The target was an archaeal RNA-binding protein, with the sequence MPMKRYYARKDYIVKLKKSIPELFQTLIPKKGKVEIGKKNDNLFIIIDGEILFFEYNGEYIPTLKAIMKLGIEIDKKYVTVDRGAIPHITSGADIMRPGVVDYDKRIKKGEIVIVKEENYGKPIAIGKALWNGEEFENKKKGKCVKNLHYVGDKIWKL

The starting minibinder had the sequence DEEDVKKYFSRFYAAYLQGDEEKAKKILDAVPSKKEVIAELKTYAKAFGDKDLEKLLEKYENQ

Every structure and binding outcome described here was computed rather than measured.

In design 1, p.Phe9Gly + p.Gly19Ser was estimated to diminish binding relative to the starting binder, the initial running best. Binder Phe9, in helix 1, had rested on target Val151 and Gly152, while loop residue Gly19 grazed target Asn119 and Tyr120. No reliable complex emerged, but glycine plausibly removed hydrophobic cover and loosened the helix.

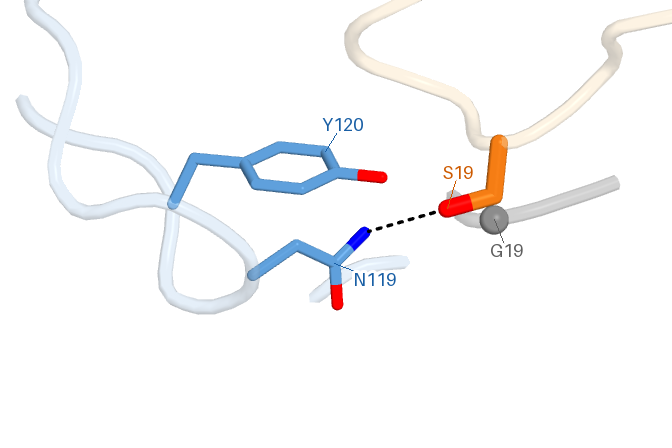
The p.Gly19Ser site beside target Asn119 and Tyr120, with the old side chain gray, the new one orange and target residues blue. These views use one predicted model apiece and draw its polar contacts as dashes; a bond that most other predictions lack is treated as absent in the text.

With p.Phe9Pro + p.Leu17Phe, design 2's predicted engagement with the target faded. Binder Leu17, also in helix 1, had nestled against target Ile86, Glu117, Tyr120 and Lys122, its backbone hydrogen-bonded to Asn119. The variant could not be placed with confidence. Proline may have disrupted the helix, or phenylalanine crowded this site.

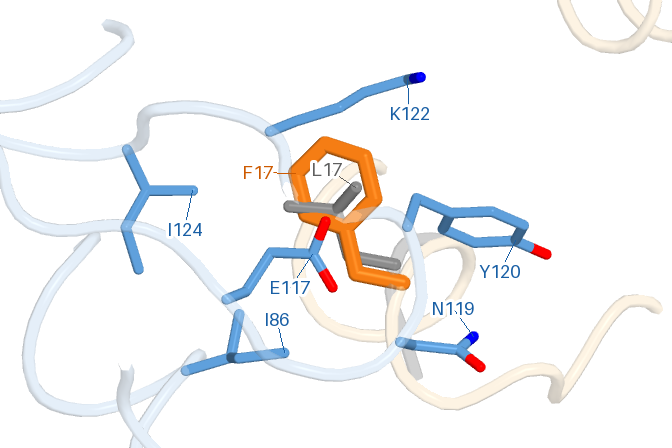
The p.Leu17Phe mutation laid onto the earlier pose, near target Ile86, Tyr120 and Lys122.

Design 3, p.Leu17Ser + p.Asp50Ser, was predicted to underperform the running best. Binder loop residue Asp50 had formed a salt bridge with target Lys122. The new binding mode was uncertain, but serine could supply neither that charge nor leucine's hydrophobic bulk.

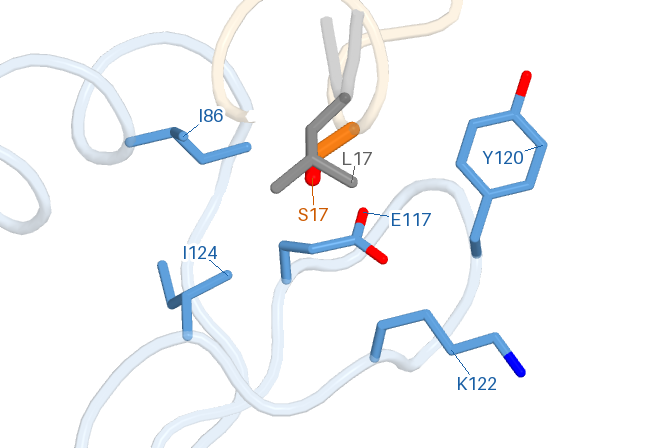
The p.Leu17Ser mutation near target Ile86, Tyr120 and Lys122.

Introduced into the running best, p.Ser10Glu + p.Leu17Phe loosened modelled binding in design 4. Binder Ser10, in helix 1, had hydrogen-bonded to the backbone of target Val151, a role probably ill suited to a long, charged glutamate. Without a dependable structure, its effect could not be separated from phenylalanine's.

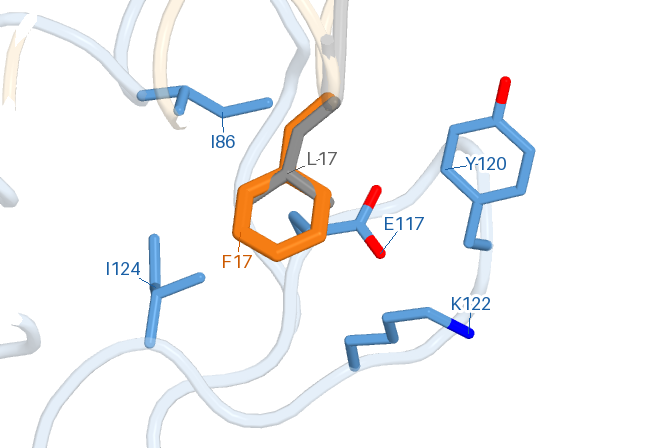
The p.Leu17Phe mutation superimposed on the earlier pose, beside target Ile86, Glu117 and Tyr120.

Design 5 concerned p.Lys6Ala + p.Ala14Ile + p.Leu17Met, which was predicted to hurt binding. In binder helix 1, Lys6 had only skimmed target Gly152, Asp153 and Lys154, whereas Ala14 lay against target Pro87. The complex was poorly defined; isoleucine may have been too bulky, or methionine a poor substitute for leucine's branched shape.

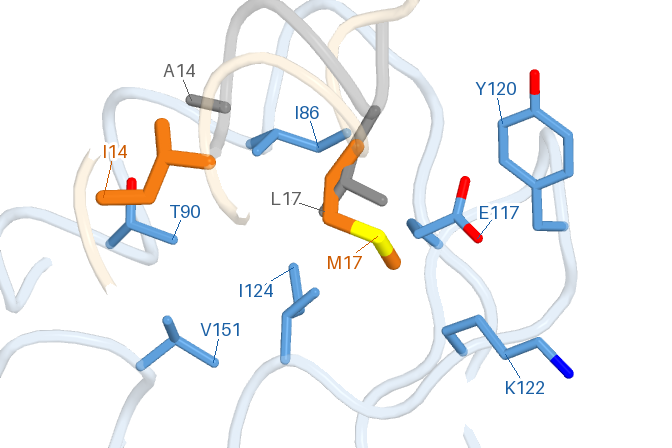
The p.Leu17Met + p.Ala14Ile mutations near target Ile86, Thr90 and Tyr120.

In the presence of p.Leu17Glu + p.Asp50Trp, design 6's computed binding appeared diminished, and no convincing arrangement was found. Glutamate would have put a negative charge near target Ile86 and Glu117, while tryptophan could not maintain the salt bridge to target Lys122.

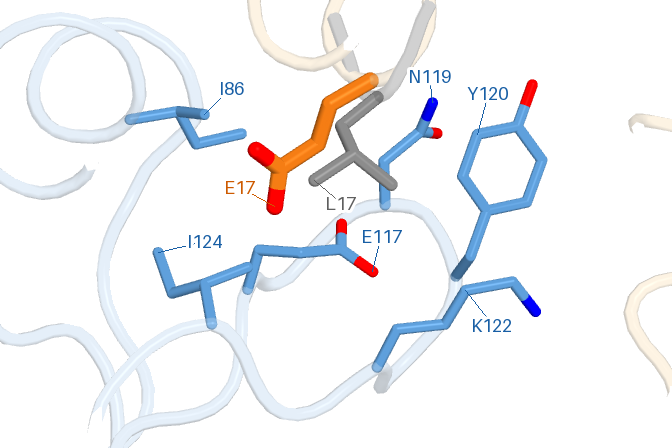
The p.Leu17Glu mutation laid onto the earlier pose, near target Ile86, Glu117 and Lys122.

For design 7, the model estimated that p.Phe9Leu + p.Gly19Tyr reduced binding, leaving the binder's placement unresolved. Leucine stayed hydrophobic but perhaps covered target Val151 and Gly152 less well than a ring. Alternatively, the binder's loop may have needed glycine's conformational freedom.

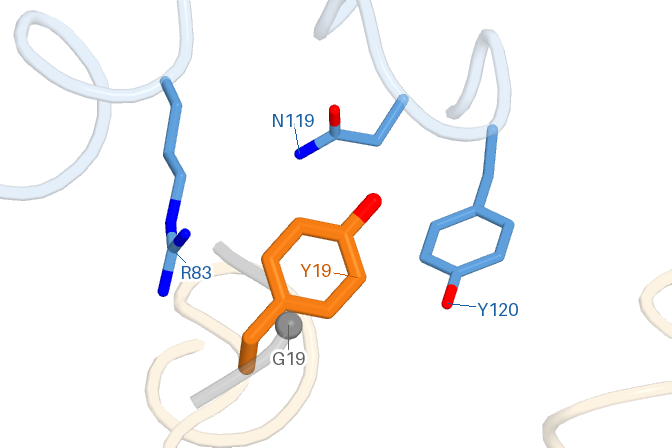
The p.Gly19Tyr mutation near target Arg83, Asn119 and Tyr120.

Design 8's engagement, with p.Ser10Asp + p.Gln18Asn + p.Tyr44Met, was expected to weaken. Binder Gln18, in helix 1, had touched target Arg83 and Pro87 and hydrogen-bonded to the Arg83 backbone. Binder Tyr44, in helix 3, had contacted target Met68, Val151 and Trp156 and bonded to the Pro123 backbone. No trustworthy complex resulted, but each mutation altered a side chain bonded to target backbone, where reach and geometry presumably mattered.

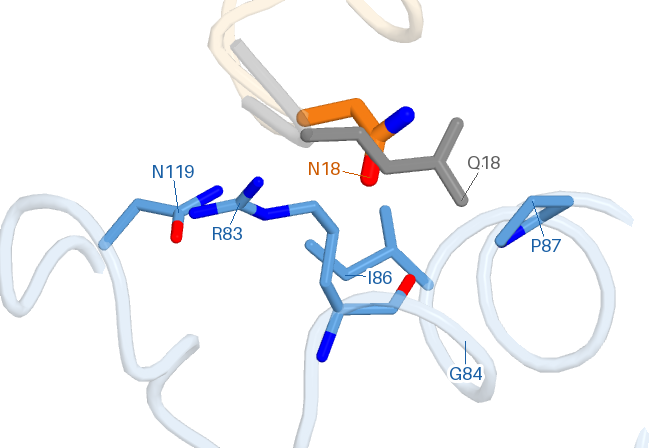
The p.Gln18Asn mutation near target Arg83, Ile86 and Pro87.

Design 9, p.Leu17Met + p.Gln18Gly + p.Glu21Lys, fell below the running best in predicted binding and lacked a well-defined orientation. Binder Glu21, in helix 2, had made no persistent target contact. The likelier causes were therefore the reshaping of Leu17 and the removal of the glutamine that reached target Arg83.

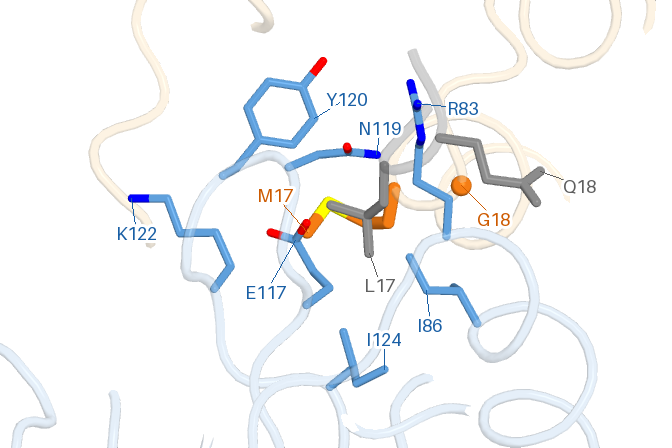
The p.Leu17Met + p.Gln18Gly mutations near target Arg83, Ile86 and Tyr120.

Engineered into the running best, p.Pro32Lys + p.Phe48Met tightened predicted binding in design 10. Binder loop position 32 had no lasting target contact with either residue. In helix 3, Phe48 had lain on target Met68 and Pro123; Met48 kept Met68 and exchanged Pro123 for Leu64 and Trp156. A flexible chain plausibly fitted this hydrophobic patch better, although it was not tested alone. Elsewhere, binder Lys6 bonded to target Tyr150, Ala14 reached Ile86 and Ala47 reached Trp156, while binder Tyr16 and Leu17 left target Tyr120 and Tyr44 left Met68. Both mutations were carried forward.

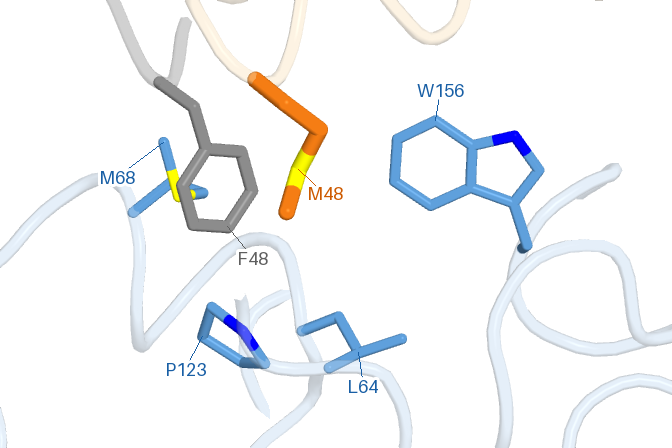
The p.Phe48Met mutation among target Leu64, Met68, Pro123 and Trp156.

Design 11 involved p.Tyr44Ser + p.Ala47Glu, which was predicted to help binding. In binder helix 3, Ser44 gave up tyrosine's contact with target Val151 but stayed against Trp156 and added a hydrogen bond to it. Glu47 traded alanine's contact with that tryptophan for a salt bridge to target Lys65. These polar pairings apparently outweighed the lost packing and the loss of binder Lys6's bond to target Tyr150. This became the running best.

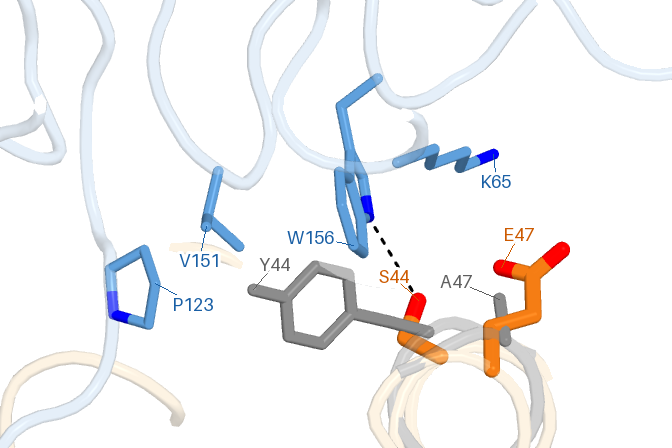
The p.Tyr44Ser + p.Ala47Glu mutations near target Lys65, Val151 and Trp156.

With p.Leu17Ala + p.Asp50Asn, design 12's modelled binding appeared greatly diminished, and no credible complex remained. Alanine was probably too short to cover target Ile86 and Glu117, and asparagine kept aspartate's shape without the charge that paired with target Lys122. Either loss could have been responsible.

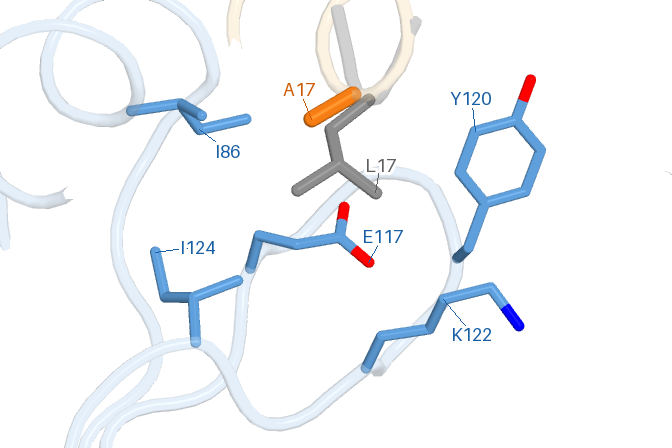
The p.Leu17Ala mutation laid onto the earlier pose, near target Ile86, Glu117 and Lys122.

In design 13, p.Asp4Asn + p.Lys6Ala + p.Ile27Ala was estimated to boost binding. Binder positions 4 (helix 1) and 27 (helix 2) had no stable target contact before or after. Lys6 had come to lie against target Lys157, which Ala6 merely brushed. The contacts did not explain the gain, though relief of lysine–lysine repulsion was possible. All three mutations were retained, suggesting that p.Lys6Ala had not been the main liability in design 5.

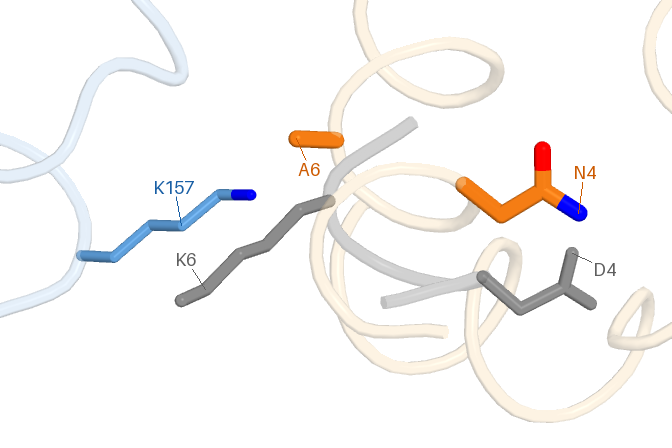
The p.Lys6Ala + p.Asp4Asn mutations, with target Lys157.

With p.Gln18Ile + p.Lys55Ala, design 14's predicted engagement faded sharply. Binder Ile18 kept only target Pro87, losing glutamine's contacts with Arg83 and Ile86 and its hydrogen bond to the Arg83 backbone. Binder Ala14 also slipped off target Ile86. Because binder position 55, in helix 4, made no sustained contact either way, the missing amide was the likelier cause.

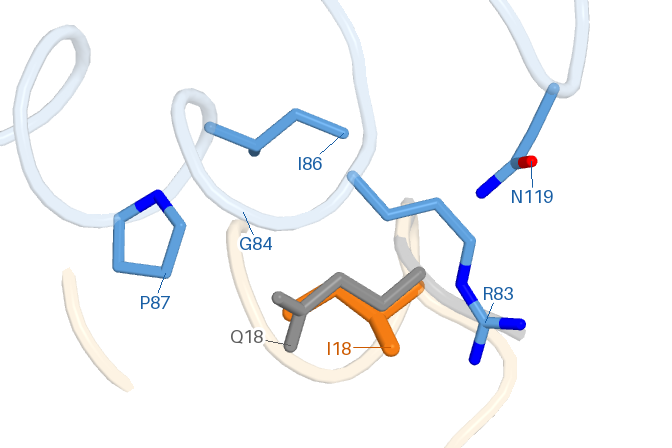
The p.Gln18Ile mutation near target Arg83, Ile86 and Pro87.

Design 15, p.Phe9Thr + p.Ala14Phe, stood far below the running best in computed binding and could not be positioned reliably. Threonine offered little surface to target Val151 and Gly152, while phenylalanine probably overfilled alanine's space against target Ile86 and Pro87.

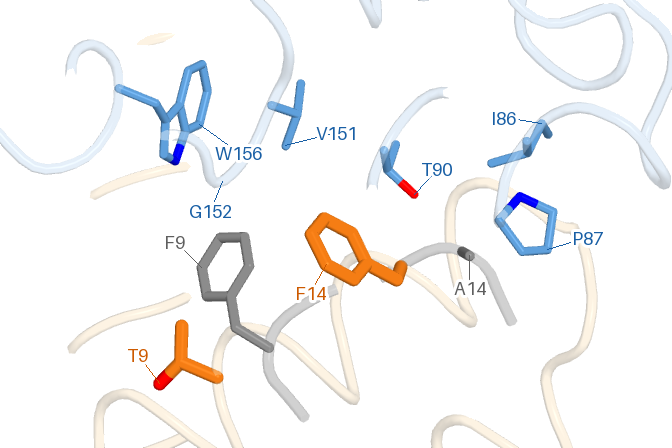
The p.Ala14Phe + p.Phe9Thr mutations near target Ile86, Pro87, Val151 and Gly152.

Added to the running best, p.Ala6Leu + p.Glu40Leu + p.Glu54Leu + p.Leu57Ala strengthened modelled binding in design 16. Where alanine had grazed target Lys157, binder Leu6 lay against both Lys154 and Lys157, plausibly using their hydrocarbon stems without adding repulsion. Binder position 40, in helix 3, lost its faint contact with Lys157, and positions 54 and 57, in helix 4, remained without regular contacts. Binder Glu2, Phe9 and Ser10 gained packing on target Lys157, Trp156 and Thr90, respectively. No mutation was isolated, and all four were kept.

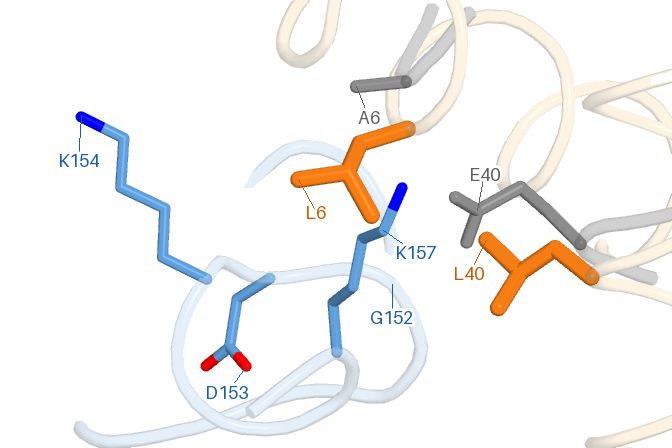
The p.Ala6Leu + p.Glu40Leu mutations near target Lys154 and Lys157.

Design 17 carried p.Leu6Ser + p.Ser10Thr, which was predicted to impair binding. Binder Ser6 retained target Lys157 and hydrogen-bonded to the Gly152 backbone, but lost Lys154. Binder Ser10 had by then been resting on target Thr90 and bonding to its backbone; Thr10 touched Gly152 instead. Binder Glu2 also left target Lys157. The new hydrogen bond apparently did not compensate for these losses.

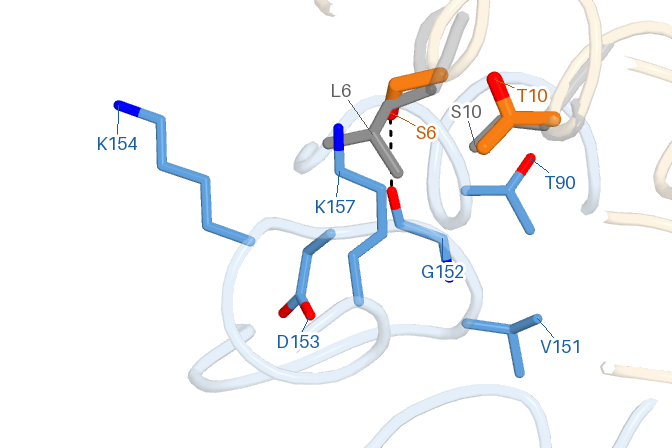
The p.Leu6Ser + p.Ser10Thr mutations near target Thr90, Gly152, Lys154 and Lys157.

Design 16 was thus the best overall, with a confidently modelled interface and far better predicted binding than the starting binder. Its sequence was DEENVLKYFSRFYAAYLQGDEEKAKKALDAVKSKKEVIALLKTSAKEMGDKDLLKLAEKYENQ

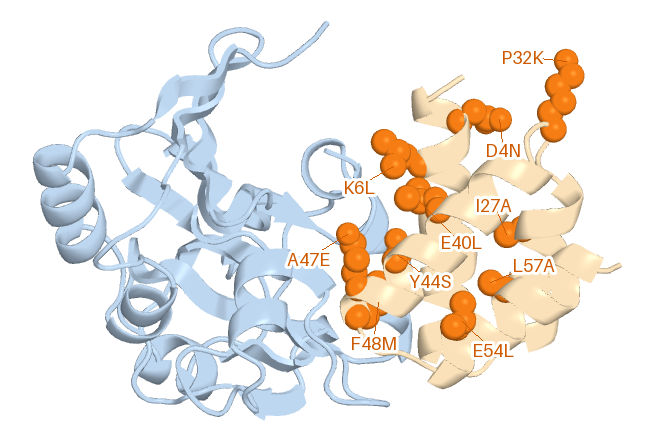
The whole final complex, with the target pale blue, the binder pale orange and side chains that differ from the start as orange spheres.

Taken together, the predictions favored a binder whose first helix carried closely fitted nonpolar side chains: Leu6 against target Lys154 and Lys157, aromatic Phe9 over Val151, Gly152 and Trp156, Tyr13 on Val151, small Ala14 against Ile86 and Pro87, and Leu17 among Ile86, Glu117 and Tyr120. Binder Ser10 and Gln18 supplied hydrogen bonds to the target backbone at Thr90 and Arg83. In helix 3, they favored a small polar residue at 44 and a flexible hydrophobic one at 48, both meeting target Trp156. Acidic binder residues at 3, 47 and 50 paired with target Lys154, Lys65 and Lys122, respectively.

The predictions argued against enlarging binder Ala14, replacing Phe9, Ser10, Leu17, Gln18 or Gly19, and removing the charge of Asp50. Because mutations always came in groups, these preferences remained inferences about individual positions.